Researcher: The target is bovine interleukin-2, with this sequence: APTSSSTGNTMKEVKSLLLDLQLLLEKVKNPENLKLSRMHTFDFYVPKVNATELKHLKCLLEELKLLEEVLNLAPSKNLNPREIKDSMDNIKRIVLELQGSETRFTCEYDDATVNAVEFLNKWITFCQSIYSTMT

The starting binder is a nanobody: EVQLVESGGGLVKPGGSLRLSCAASGFTFRKSNFFWFRQAPGKEREFVSAIFITGGTFYADSVKGRFTISRDNAKNSLYLQMNSLRAEDTAVYYCVTFVRRGGTLNKYWGQGTLVTVSS

Folding the sequences together gives this model.
Amino acid sequence: APTSSSTGNTMKEVKSLLLDLQLLLEKVKNPENLKLSRMHTFDFYVPKVNATELKHLKCLLEELKLLEEVLNLAPSKNLNPREIKDSMDNIKRIVLELQGSETRFTCEYDDATVNAVEFLNKWITFCQSIYSTMT
Amino acid sequence: EVQLVESGGGLVKPGGSLRLSCAASGFTFRKSNFFWFRQAPGKEREFVSAIFITGGTFYADSVKGRFTISRDNAKNSLYLQMNSLRAEDTAVYYCVTFVRRGGTLNKYWGQGTLVTVSS
Repeated sequence: APTSSSTGNTMKEVKSLLLDLQLLLEKVKNPENLKLSRMHTFDFYVPKVNATELKHLKCLLEELKLLEEVLNLAPSKNLNPREIKDSMDNIKRIVLELQGSETRFTCEYDDATVNAVEFLNKWITFCQSIYSTMT
Repeated sequence: EVQLVESGGGLVKPGGSLRLSCAASGFTFRKSNFFWFRQAPGKEREFVSAIFITGGTFYADSVKGRFTISRDNAKNSLYLQMNSLRAEDTAVYYCVTFVRRGGTLNKYWGQGTLVTVSS
């Protein structure tokens, strides 16, 4: 069982990332925001991941560049530009902290794409898997 | 090398039409999402329209119903049909995409094409 303070800090950061992604997903899925419901037409690539390892979080950062652009196309009272920037900055900070020292790792992606909801769900599932391996 | 080259801009009267083109090279066109942005004199760049890999489209409220974005994957070309043009549509129009190179996703802008709507 994980009991070290270093492992505890990593679990805390993975939990924080998971919660940030879940909150963002709730805002994107909100049926009362018709502009955000059109976000389901956007196409995102999902990385090929054959193991639940922290290094793959780098691939989230690359697709976040597109997600941030897409979210700013249809800002709403539920997710205005300031909230989008703050959310993206916080996610970027957490991912960089979790990666630790730089490793040379090149993300590979499936040919098929998913929409923004599916994209967020896949990363949430990935974070849940990482968290479960720490417990 | 990624290149985006816009064309089709010009001077047009209010109520008129123009069709902008963007010729793309140096990457796999069909695997990219595309955007039109514009910048009027003295203003920040603003979003105009997007077309996605699977063909879905999205428009800024100010152009909805007047502009139509399309793509031709066989010709590696992106288009913007602009109808019912207004003075406030005067701007430099830019073609924009994101291209993945070596696992890194980078944003690319064309050099722009000028549209002037004036009586």

Where do they meet?

Modeller: Every structure and binding effect here is computed, not measured. Numbering runs sequentially along each chain, without an antibody scheme. The target offers hydrophobic F42, L66 and L73, a loop stretch carrying D43 and Y45, and acidic helix residues E62, E63 and E69. The binder's CDR1 and CDR2 loops meet that stretch and the hydrophobic residues, while CDR3 faces the glutamates.

Researcher: Call the best design so far the template. Do the binder changes F52H and F58M bring stronger binding than the starting template's?

Modeller: No, predicted binding weakens sharply. In CDR2, F52 rests on target T41 and F42, and F58 on target R38, L73 and A74. The variant has no reliable placement, so neither change can be singled out.

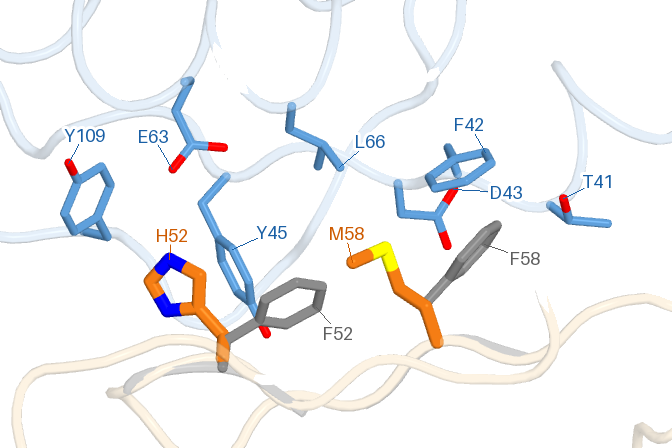
F52H and F58M near target F42, D43 and Y45, with the old binder overlaid on the new pose, old side chains gray, new ones orange and target residues blue. In every panel, a dashed line is a polar contact in that particular model; some don't hold up in repeat predictions, and the text doesn't count them.

Researcher: Tell me whether K31N affects binding.

Modeller: It seems to: modelled binding weakens. In CDR1, K31 makes a backbone hydrogen bond to target Y45 and a salt bridge to target D111. Asparagine keeps neither, and binder N33 and I53 lose hydrogen bonds to target D43, suggesting a looser hold along that loop.

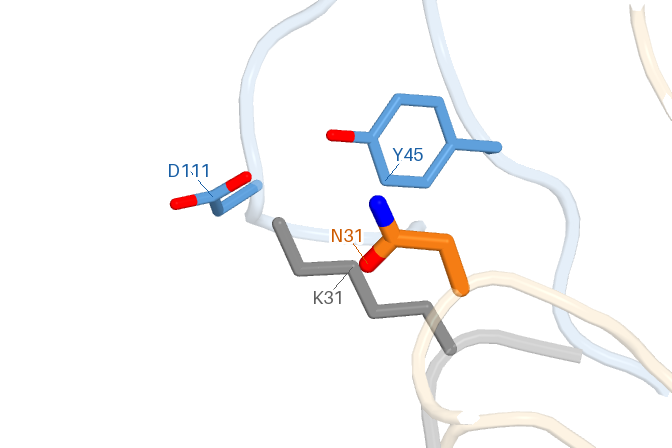
K31N with target Y45 and D111.

Researcher: Does the variant with G102L and L105H gain or lose affinity?

Modeller: Neither; predicted affinity is conserved, and the template stays. In CDR3, L102 finds no lasting contact. H105 keeps leucine's backbone bond to target E62, drops the one to target K65 and hydrogen-bonds to target E63. Gains and losses may cancel.

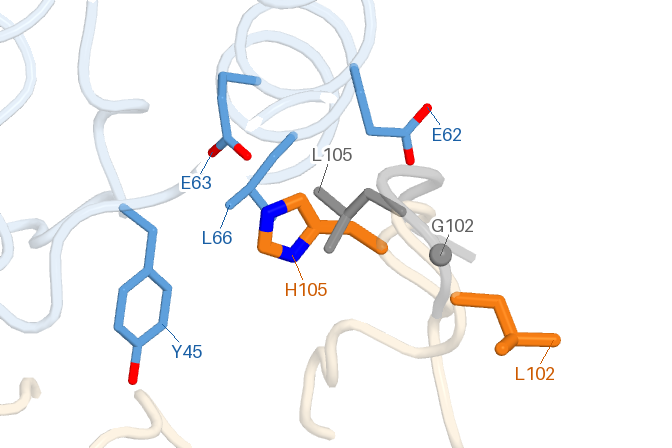
G102L and L105H with target Y45, E62, E63 and L66.

Researcher: Your verdict on F35V: a help, a hindrance or neither?

Modeller: A large hindrance in the prediction. F35 of CDR1 lies against target L66 and L73, and with valine no convincing complex emerges. The shorter side chain probably cannot reach across that hydrophobic patch.

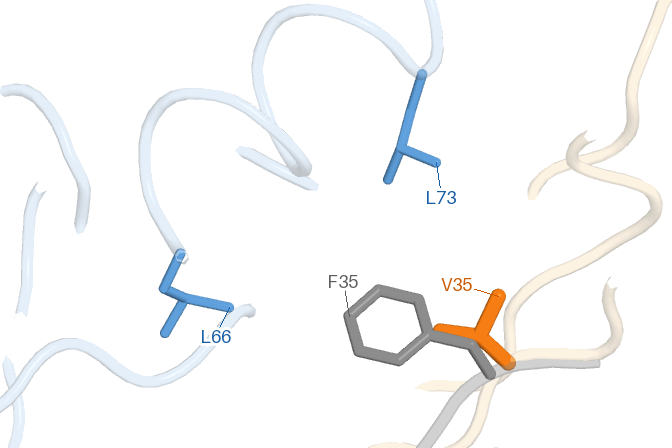
F35V with target L66 and L73.

Researcher: Does R100H bring stronger binding?

Modeller: Yes, stronger binding is predicted, and this becomes the template. The CDR3 arginine forms a salt bridge with target E63 and a hydrogen bond with target Y109. Histidine hydrogen-bonds to that glutamate and nestles against both residues, so a compact polar ring may fit better than a long charged chain.

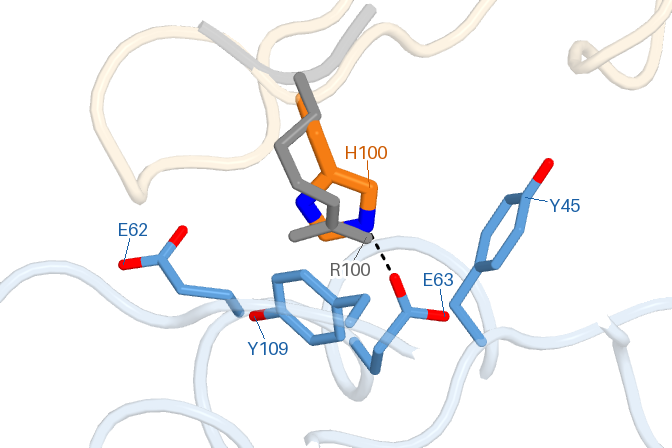
R100H with target Y45, E62, E63 and Y109.

Researcher: Do K31G and T54R affect binding?

Modeller: They don't appear to in the prediction, so neither is kept. G31 retains the backbone bond to target Y45 but loses the salt bridge to target D111. In CDR2, R54 replaces threonine's side-chain hydrogen bond to target D43 with a salt bridge, possibly compensating.

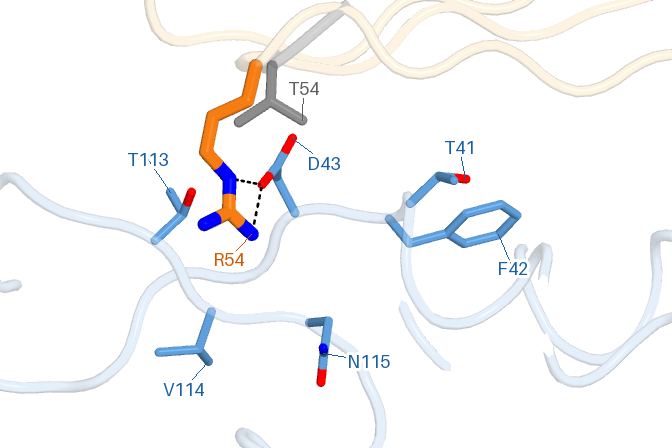
T54R with target residues including F42, D43 and T113.

Researcher: Is affinity gained or lost with N33H and R101S?

Modeller: The variant loses predicted affinity. H33 keeps asparagine's bond to the target D43 backbone and touches target L66, but binder F35 loses contact with target F42 and L73. Position 101 has no steady partner either way. The new ring may crowd F35, though the pair leaves that unproven.

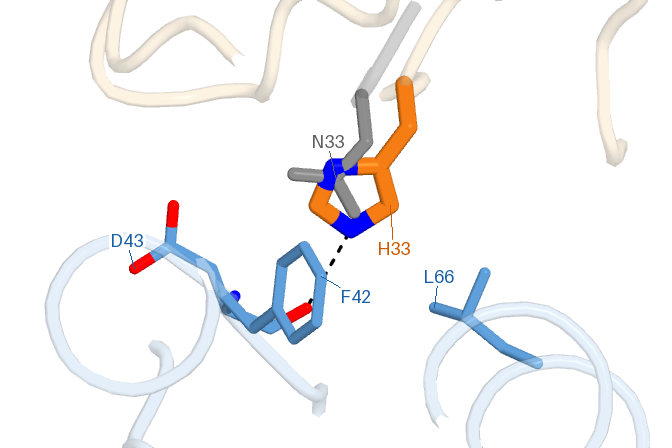
N33H with target F42, D43 and L66.

Researcher: Are T54G and F58Y a help or a hindrance?

Modeller: Neither, really, as computed, and the template stands. G54 holds target D43 through its backbone alone. Y58 adds hydrogen bonds to target R38 and the target L73 backbone, while binder D61 loses its salt bridge to target K35.

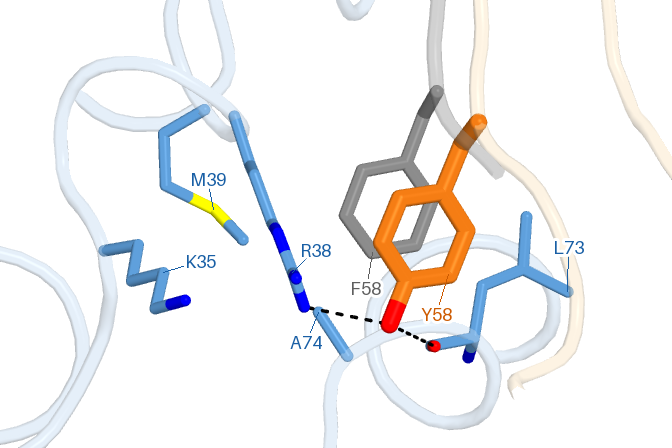
F58Y with target K35, R38, M39, L73 and A74.

Researcher: Do S32Y and N33Q strengthen binding?

Modeller: Yes, predicted binding is slightly stronger, and both join the template. Y32 grazes target Y45, where serine has no steady contact. Q33 keeps the bond to the target D43 backbone and now leans on that residue. Added packing may outweigh the loss of binder K31's salt bridge and binder T54's hydrogen bonds.

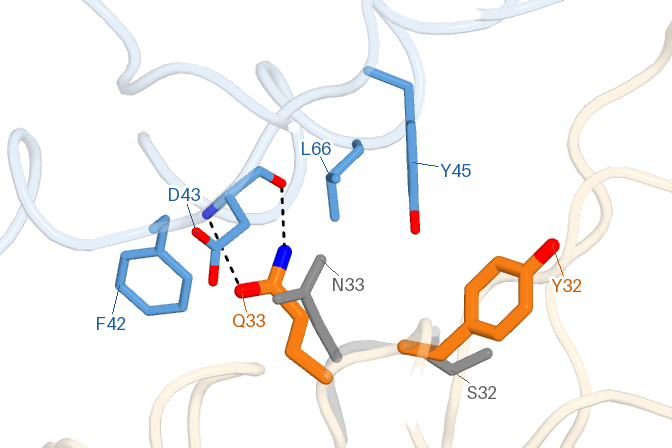
S32Y and N33Q with target F42, D43, Y45 and L66.

Researcher: Tell me whether R30S with the reversal Q33N affects binding.

Modeller: It seems to: computed binding weakens. Neither residue at binder position 30 holds the target. N33 still hydrogen-bonds to target D43 but lacks glutamine's packing, and binder F35 and A50 lose contact with target F42. That may explain it, although R30S could contribute.

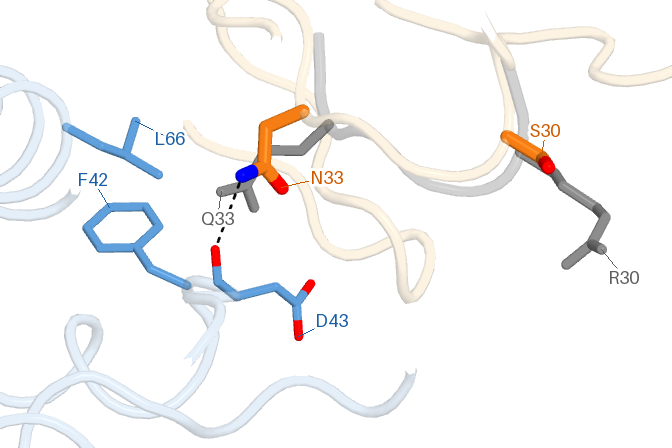
R30S and Q33N with target F42, D43 and L66.

Researcher: Does the variant with Q33Y and L105H gain or lose affinity?

Modeller: It loses a great deal of predicted affinity, with no dependable docking. In the template, Q33 holds target D43, and L105 lies on target E62, E63 and L66. Since L105H is tolerated in an earlier pairing, a bulky tyrosine at 33 is the likelier cause.

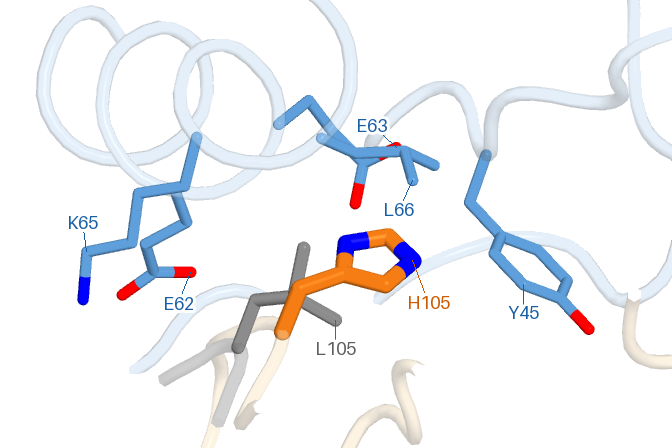
L105H with target E62, E63, K65 and L66.

Researcher: What is your verdict on F98K with G103H?

Modeller: A major predicted hindrance, leaving the binding arrangement uncertain. In CDR3, F98 covers target L66 and E69, while G103 skims target E62 and Y109. Lysine might put charge against a hydrophobic surface, or histidine might lack room where glycine fits.

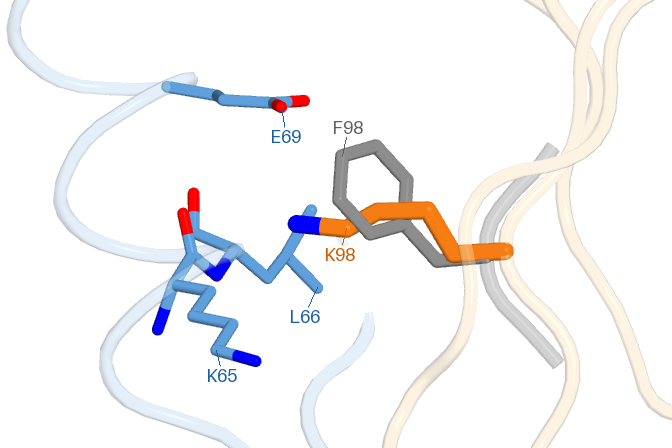
F98K with target K65, L66 and E69.

Researcher: Do F52E and H100A give stronger binding?

Modeller: No, modelled binding weakens greatly, and no trustworthy complex forms. The changes remove the ring on target T41 and F42, along with the histidine that meets target E63 and Y109. Glutamate near target D43 could also be repelled, but these effects cannot be separated.

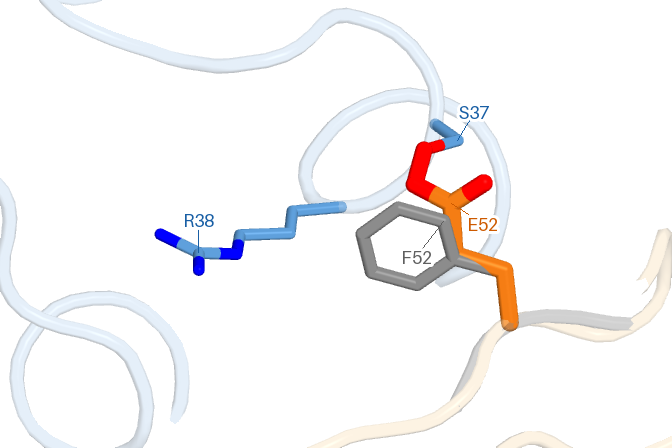
F52E with target S37 and R38, the old binder overlaid on the new pose.

Researcher: Does Q33N paired with T54R affect binding?

Modeller: It doesn't appear to in the prediction, so the template stays. N33 again gives up packing on target D43. However, R54 makes a salt bridge and a backbone bond to that aspartate, which the template's threonine only brushes, and this may offset the loss.

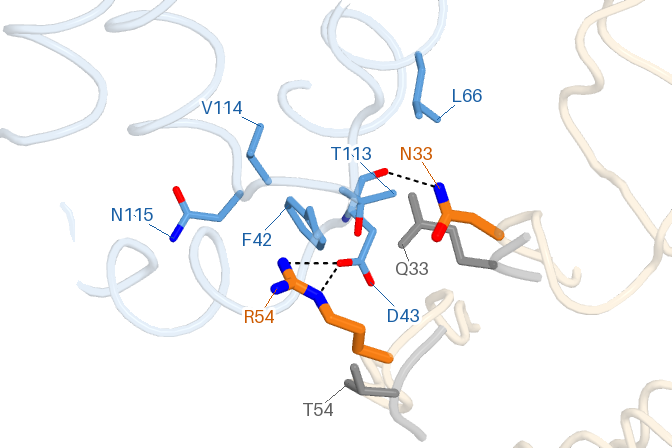
Q33N and T54R with target residues including F42, D43 and L66.

Researcher: Do F52G and F58Y gain or lose affinity?

Modeller: They gain slightly in predicted affinity, and both are carried forward. Glycine gives up the packing on target T41 and F42, while Y58 meets target R38 and F42 just as phenylalanine does. These contacts don't explain the gain.

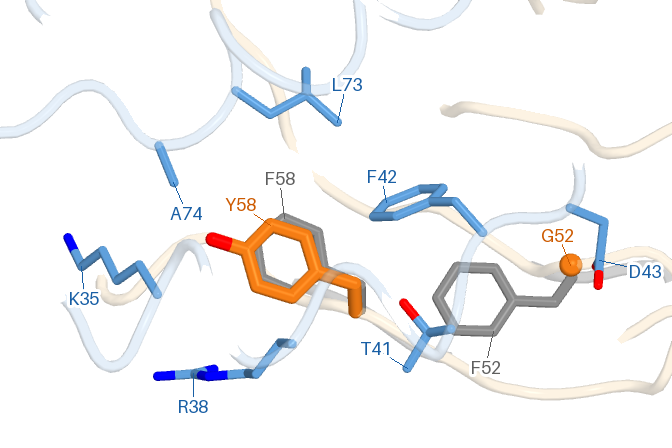
F52G and F58Y with target residues including R38, T41, F42 and L73.

Researcher: Are T54K and H100F a help, a hindrance or neither?

Modeller: A hindrance, as modelled. K54 adds hydrogen bonds to target D43 and T113. F100 touches target Y45, E62, E63 and Y109 but cannot make histidine's hydrogen bond to E63. Covering that acid without a polar partner may be costly, though the lysine could share responsibility.

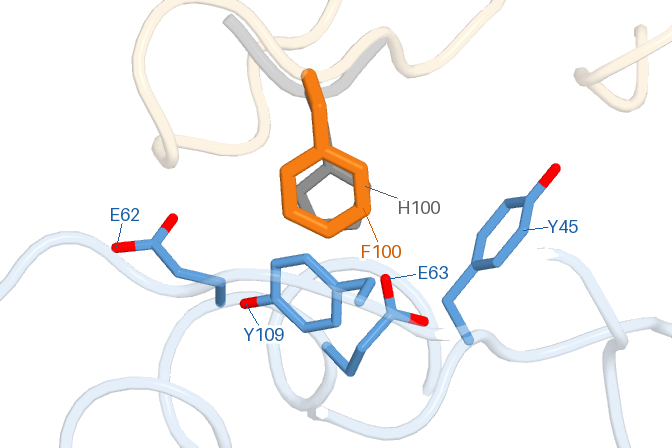
H100F with target Y45, E62, E63 and Y109.

Researcher: Does F98L bring stronger binding?

Modeller: No; predicted binding matches the template, which keeps F98. Leucine still touches target E69 and trades target L66 for K65, suggesting that a nonaromatic hydrophobic side chain can serve here.

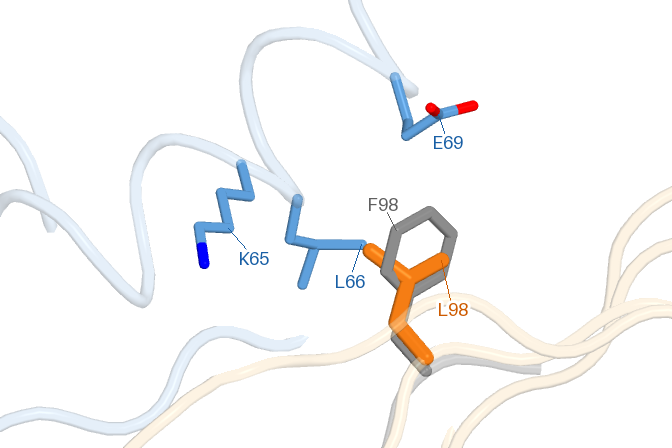
F98L with target K65, L66 and E69.

Researcher: Which design is best overall?

Modeller: The one carrying S32Y, N33Q, F52G, F58Y and R100H, which is predicted to bind far better than the start: EVQLVESGGGLVKPGGSLRLSCAASGFTFRKYQFFWFRQAPGKEREFVSAIGITGGTYYADSVKGRFTISRDNAKNSLYLQMNSLRAEDTAVYYCVTFVHRGGTLNKYWGQGTLVTVSS

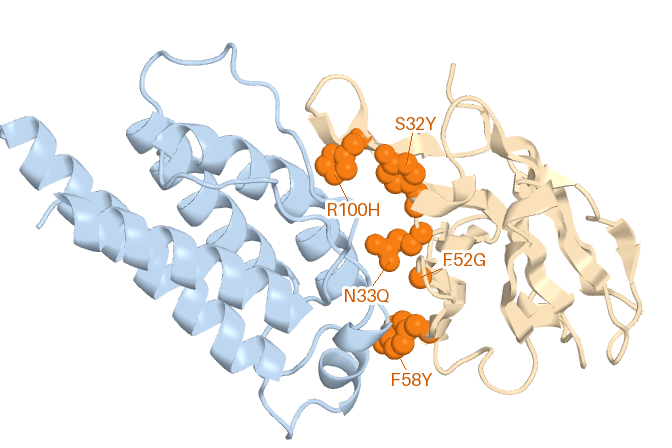
The final complex, with the target pale blue, the binder pale orange and side chains that differ from the start as orange spheres.

Researcher: What does this target want from a binder?

Modeller: The predictions favor hydrophobic cover over target F42, L66 and L73, supplied by binder F35, F47, A50, Y58 and F98. Position 35 appears to need bulk, while 98 accepts leucine. Along the target loop, they favor backbone hydrogen bonds from binder K31 to target Y45 and binder I53 to target D43, with glutamine at 33 also holding D43.

On the acidic side, they favor a compact hydrogen-bonding ring at binder position 100, against target E63 and Y109. Binder L105 anchors its backbone to target E62 and K65, and binder K107 pairs with target E69.

They argue against valine at binder position 35 and asparagine at 31. Paired changes also cast doubt on rings at 33, lysine at 98, nonpolar residues at 100, and histidine or glutamate at 52, even though glycine is accepted there.